# A minibinder and its variants against a dioxygenase

The starting design was a 92-residue minibinder set against a dioxygenase, whose sequence here may represent a single domain of the enzyme.

Target sequence: MTQGPRVYGSERDDPAPGPQPGRDYRELTGGPLDGQLIEVTGWTEEDITTGAYLITPHSAFGPGGRASYGPTFSRPDGPWVWEGDVP

Starting binder sequence: SVPVYVYINVDEEEGRVTISLEFDESKVKDPKEATQPLMKHARKVLKNFRGSYEEGKRRLVEALRKVAAPYGLEVPDEVSLNISKEYWDSLQ

All structures and changes in binding were computed, and none was checked by experiment.

The binder's first helix lay across the target, with Lys32, Gln36 and Met39 facing a patch formed by target Tyr53, Arg66, Val86 and Pro87. Further along, binder Arg43 and Lys47 formed salt bridges with target Glu83, while Lys44 and Asn48 met the target helix bearing Glu46, Thr49 and Thr50. The target's Phe73 projected from a loop into a nonpolar cluster of binder Val10, Val17, Leu46, Ile83 and Leu91.

## K32L, Q36R and K44M

The first variant combined K32L, Q36R and K44M in helix 1 and ranked about level with the start, which remained the current lead. Leu32 still rested against target Pro87. Arg36 exchanged glutamine's hydrogen bond to target Arg66 for one to the Pro87 backbone, bringing like charges together. Met44 kept target Thr50 but lost Glu46. Gains and losses may have cancelled.

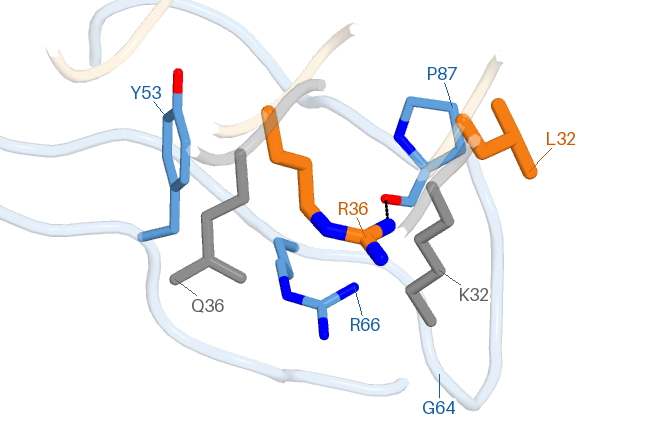
Q36R and K32L near target Tyr53, Arg66 and Pro87, with old side chains in gray, new ones in orange and target residues in blue. In every panel, a dashed line is a polar contact in that particular model; the text goes by what most predictions agree on, which may be fewer bonds.

## K32M, M39V and Y87S

With K32M, M39V and Y87S, predicted affinity was lower. In the current lead, Lys32 touched target Pro87, Met39 lay against target Tyr53 and Val86, and Tyr87 in helix 3 grazed the Phe73 loop. The variant could not be placed reliably. Valine is shorter than methionine and less suited to a helix, which may have mattered, but no edit was tested separately.

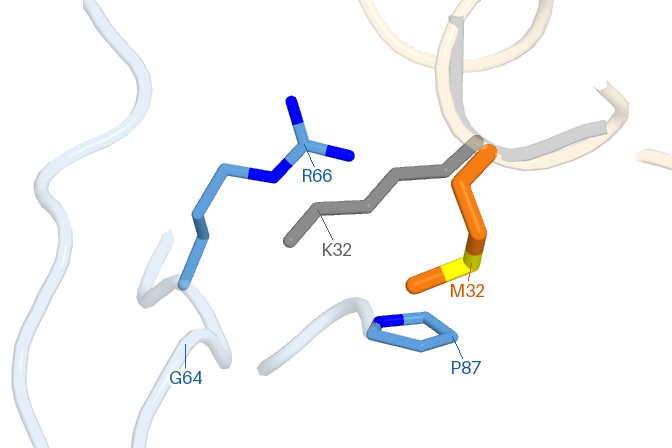
K32M beside target Gly64, Arg66 and Pro87, with the variant laid onto the earlier design's pose.

## N48Q

The single edit N48Q was predicted to bind worse. Asn48, in helix 1, had nestled against target Glu46 and Thr49 and hydrogen-bonded to Thr50. Glutamine carries the same amide one carbon further out, so the result suggested that reach mattered in this setting, although no dependable model showed where the longer side chain went.

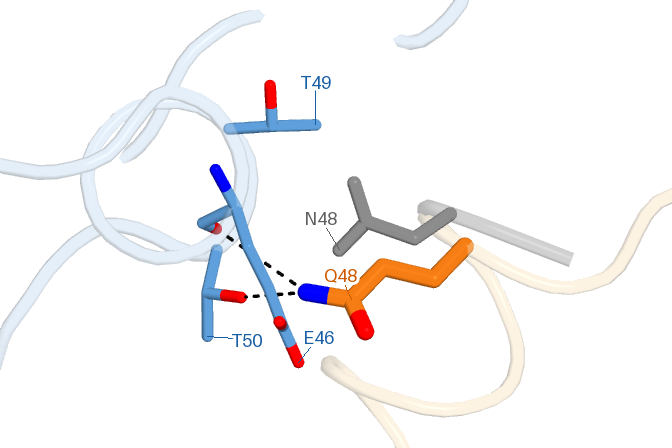
N48Q beside target Glu46, Thr49 and Thr50.

## E14T, T18N and K47N

A variant carrying E14T, T18N and K47N ranked far lower. Glu14 in a loop and Thr18 in strand 2 had only brushed the target. Lys47, by contrast, had stretched along target Thr49 and Thr50, hydrogen-bonded to the Pro71 backbone and paired with Glu83. Asparagine lacks both that length and that charge, making K47N the likeliest cause, though the edits came together and the new geometry was uncertain.

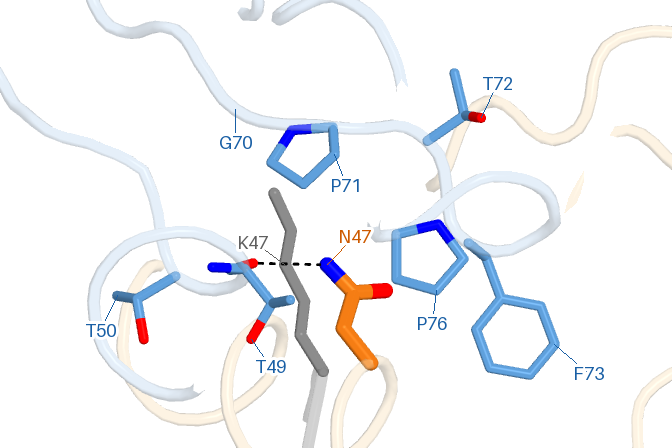
K47N among target Thr49, Thr50, Pro71 and Phe73.

## G15M, K44Y and L46M

Together, G15M, K44Y and L46M were far inferior by the score. Gly15 in strand 2 had shared a backbone hydrogen bond with target Phe73, Leu46 had touched the same residue, and Lys44 had leaned on target Glu46 and Thr50. No trustworthy complex emerged. Adding a side chain at position 15 might have obstructed the close approach of the backbones, but the other edits could also have contributed.

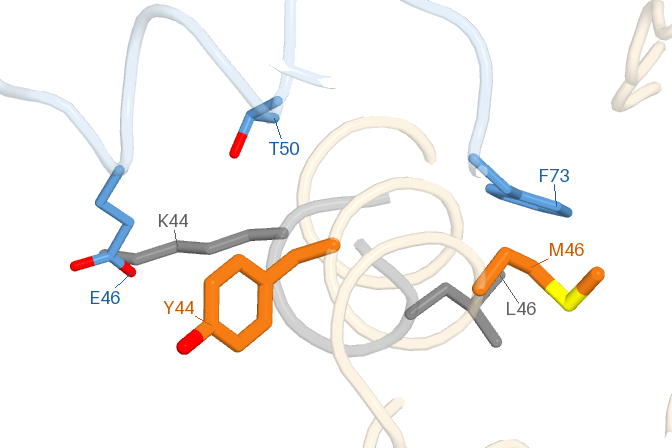
K44Y and L46M near target Glu46, Thr50 and Phe73.

## R43K, N48Q and Y87F

Predicted affinity was essentially unchanged by R43K, N48Q and Y87F, so the start stayed the current lead. Lys43 preserved arginine's links to target Ser68 and Glu83, and hydrogen-bonded to the Thr50 and Tyr69 backbones in place of Tyr53. Gln48 bonded to target Thr49 and the Glu46 backbone instead of Thr50. Phe87 settled against target Phe73 as binder Ile83 withdrew. N48Q, unfavorable alone, was thus tolerated in this company, perhaps because the other edits compensated.

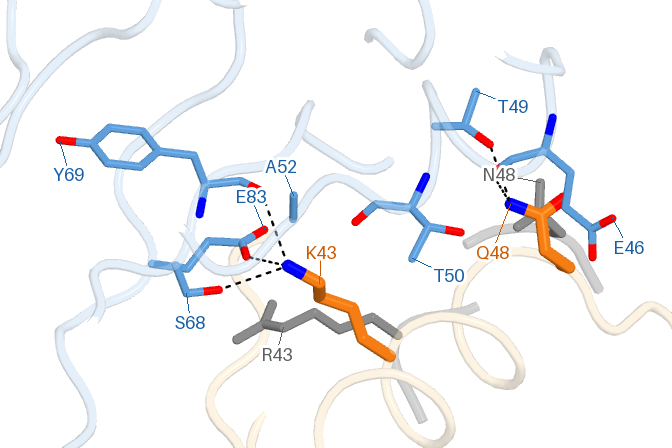
R43K and N48Q with target Glu46, Thr49, Thr50, Ser68, Tyr69 and Glu83.

## L91A

L91A, in helix 3, ranked higher and became the current lead. Alanine touched target Phe73 and Ser74 just as leucine had. Elsewhere, binder Gln36 lost its hydrogen bond to target Arg66, and binder Lys32 approached that positive charge. Neither shift looked favorable, and the contacts did not explain the gain.

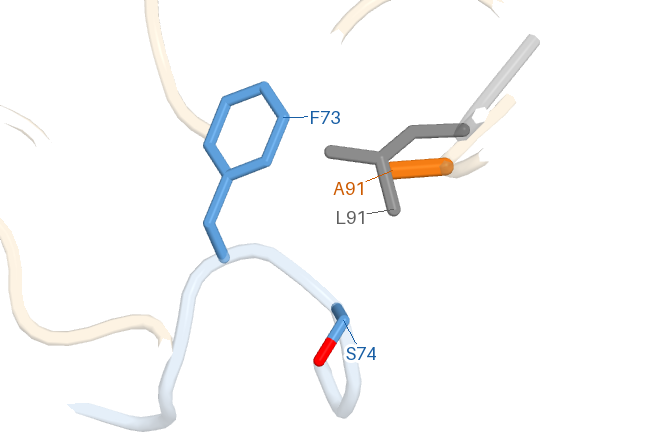
L91A beside target Phe73 and Ser74.

## N48K

Made on the Ala91 design, N48K gave a much lower predicted affinity. It removed the compact amide that had fitted against target Glu46 and Thr49 and bonded to Thr50, and it left the binding mode unresolved. Although lysine might seem a good partner for Glu46, a short hydrogen-bonding group apparently suited this spot better than a long, charged one.

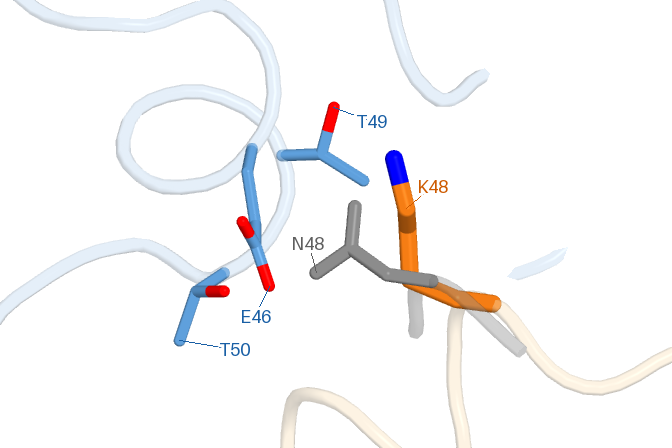
N48K beside target Glu46, Thr49 and Thr50.

## K44H

K44H made little difference to the ranking and was not carried forward. In the current lead, Lys44 formed a salt bridge with target Glu46, whereas histidine only skimmed Glu46 and Thr50. Binder Leu46 also lost touch with target Phe73. The salt bridge therefore seemed to contribute little, as is common when water competes for charged groups.

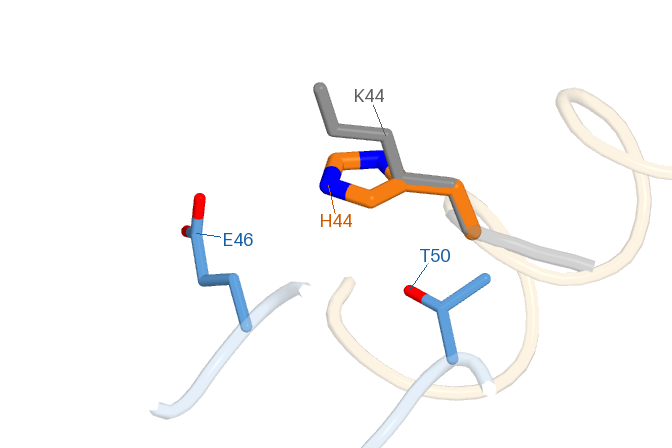
K44H near target Glu46 and Thr50.

## A91W

The A91W variant was predicted to bind worse. Tryptophan retained alanine's contact with target Phe73 but not with Ser74. Binder Ile83 and Trp88 came away from Phe73, and the backbone hydrogen bond from Gly15 disappeared. The bulky ring probably disturbed the fit around the target loop, outweighing a new contact between binder Met39 and target Val86.

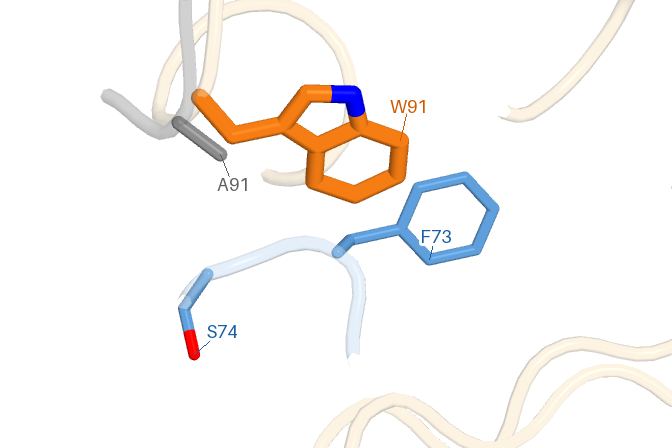
A91W beside target Phe73 and Ser74.

## V17Y, L46V and K47N

Combining V17Y, L46V and K47N produced a variant that ranked far below the current lead. Val17 and Leu46 had both bordered target Phe73, and Lys47 had linked target Pro71 and Glu83. The new contacts could not be assigned with confidence. This second large drop involving K47N pointed again to the lysine, although reshaping the surroundings of Phe73 might have been costly too.

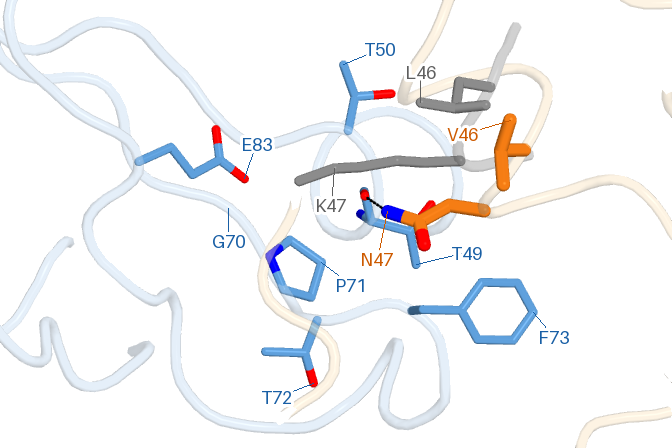
K47N and L46V among target Thr49, Thr50, Pro71, Phe73 and Glu83.

## R43V, K44N and Y87L

Predicted affinity was far lower with R43V, K44N and Y87L. In the current lead, Arg43 hydrogen-bonded to target Ser68 and the Thr50 and Tyr69 backbones while pairing with Glu83. Lys44 paired with target Glu46, and Tyr87 touched Phe73. The variant had no well-defined placement. Valine could supply none of arginine's polar side-chain bonds, making it a plausible but unproven cause.

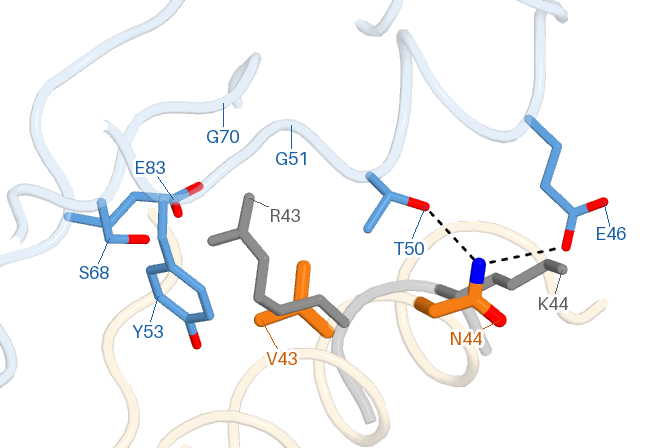
R43V and K44N with target Glu46, Thr50, Tyr53, Ser68 and Glu83.

## S1G, R16K and M39N

The set S1G, R16K and M39N was comparable by the score and left the current lead in place. Position 1 had no lasting contact with the target in either form. Lys16 stayed against target Glu83 and traded contact with Val81 for a hydrogen bond to the Trp82 backbone. Asn39 hydrogen-bonded to target Tyr53, where methionine had simply packed. These positions appeared to accept more than one kind of interaction.

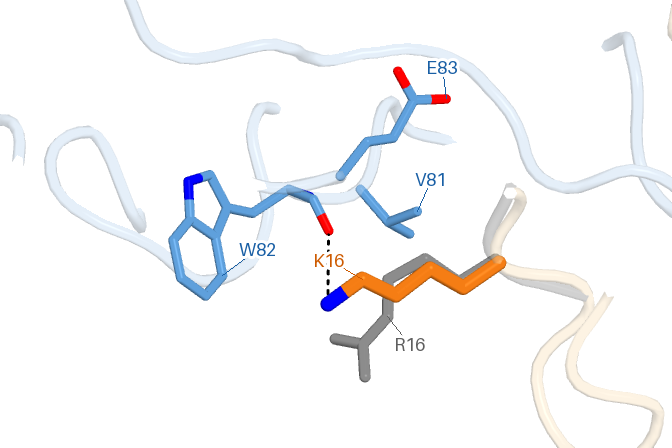
R16K beside target Val81, Trp82 and Glu83.

## N48D

N48D was predicted to bind much worse. Aspartate nearly matches asparagine in shape, but its side chain is negative and cannot donate a hydrogen bond. Repulsion from target Glu46 and loss of the bond to Thr50 were reasonable explanations, though the modelled complex was too uncertain to show either.

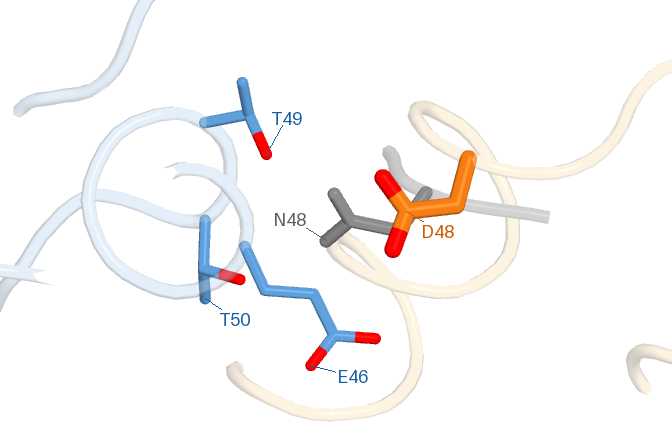
N48D beside target Glu46, Thr49 and Thr50.

## L46R, N48I and A91G

The variant with L46R, N48I and A91G ranked far lower. The edits put a charge where Leu46 had met target Phe73, removed the amide that bonded to target Thr50, and deleted the methyl group beside Phe73 and Ser74. Any of these could have hurt, and no reliable arrangement of the two proteins was found.

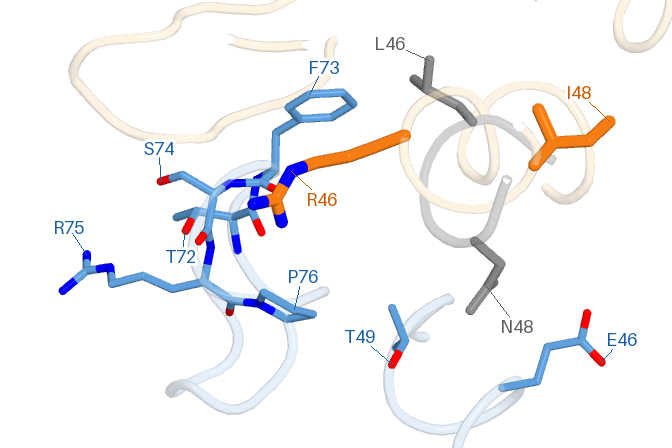
N48I and L46R near target Glu46, Thr49, Phe73 and Arg75, with the variant laid onto the earlier design's pose.

## K40Y

With K40Y in helix 1, predicted affinity was higher, and the edit joined L91A in the current lead. Lys40 had scarcely reached target Thr50 and Tyr53, whereas tyrosine lay against Thr50. A broad, rigid ring probably covered this surface better than a flexible chain. The gain came even though binder Val17 and Met39 lost their packing against target Phe73 and Tyr53, respectively. Binder Lys32 also moved away from the like charge of target Arg66.

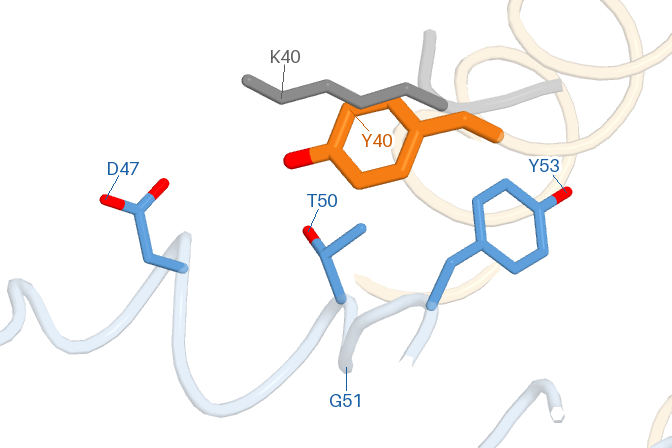
K40Y with target Asp47, Thr50, Gly51 and Tyr53.

## V17P, R43K and A91L

V17P, R43K and A91L together were superior by the score, and this variant became the current lead. Pro17 pressed against target Phe73, which valine had by then only grazed. Lys43 kept the salt bridge to target Glu83, adding hydrogen bonds to Ser68 and the Thr50 and Tyr69 backbones. The restored Leu91 touched Phe73 but not Ser74, while binder Ile83, Tyr87 and Trp88 drew away from Phe73.

No single edit could be credited. R43K had earlier appeared in a neutral combination, and leucine had ranked below alanine at position 91, so the value of each may have depended on its neighbors.

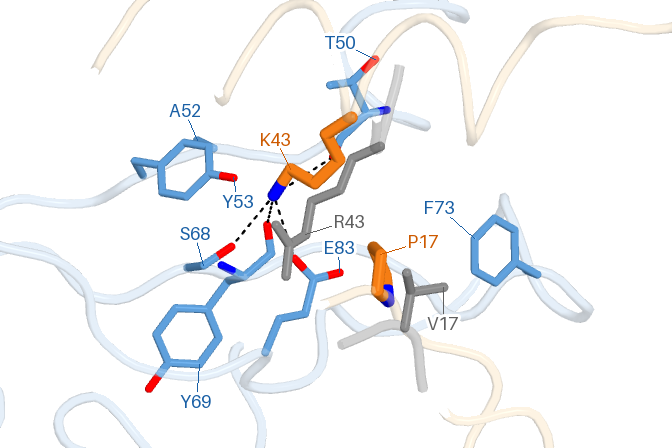
R43K and V17P with target Thr50, Tyr53, Ser68, Tyr69, Phe73 and Glu83.

## K47L

K47L ranked far lower and was not kept. Leucine still touched target Thr49 and reached Phe73, but the contact with Thr50, the hydrogen bond to the Pro71 backbone and the salt bridge with Glu83 were gone. Binder Pro17 also slipped off Phe73. This variant isolated position 47 and, in agreement with both K47N combinations, suggested that the site needed lysine's long reach and charged tip.

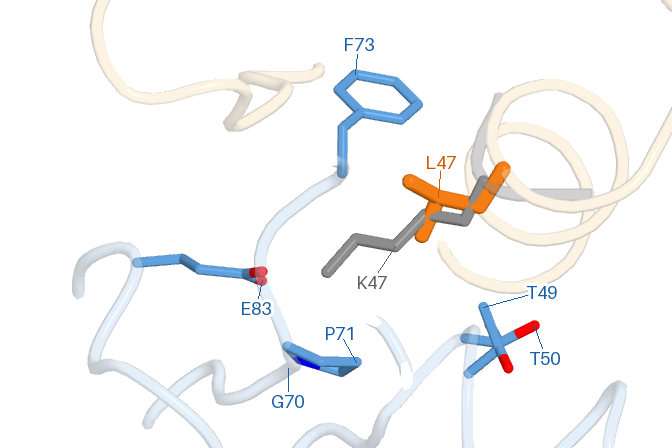
K47L among target Thr49, Thr50, Pro71, Phe73 and Glu83.

## The resulting design

The best design overall came from the V17P, R43K and A91L variant and was predicted to bind far better than the start, with a confidently modelled interface. Because position 91 had returned to leucine, its net edits were V17P, K40Y and R43K. In this complex, Tyr40 also hydrogen-bonded to target Asp47.

Final binder sequence: SVPVYVYINVDEEEGRPTISLEFDESKVKDPKEATQPLMYHAKKVLKNFRGSYEEGKRRLVEALRKVAAPYGLEVPDEVSLNISKEYWDSLQ

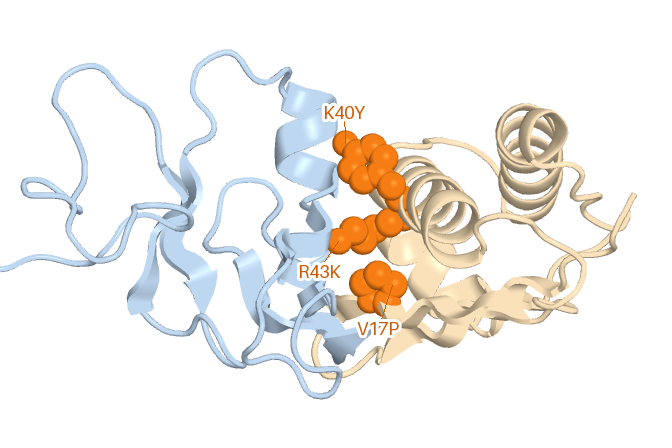
The whole final complex, with the target in pale blue, the binder in pale orange and the side chains changed by V17P, K40Y and R43K as orange spheres.

## What this target wants from a binder

The predictions favored a helix presenting well-placed polar groups to the target surface around Thr49, Thr50 and Glu83. The clearest preferences were for binder Lys47, bridging target Pro71 and Glu83, and for the short, neutral amide of Asn48. A long, positive side chain suited position 43, with lysine in the best design, and tyrosine at position 40 added packing against target Thr50. Around target Phe73, the favored arrangement kept the Gly15 backbone bond and a nonpolar lining of Val10, Pro17 and Leu91, with alanine also serving at 91. Binder position 44 was more forgiving, as 16 and 39 appeared to be in one combination.

The predictions argued against removing the charge at position 47 or introducing either charge at 48, where even glutamine was tolerated only alongside other edits. They also disfavored tryptophan's bulk at 91. On the weaker evidence of combined edits, they cautioned against a short nonpolar residue at 43 and against crowding target Phe73 or placing a charge beside it.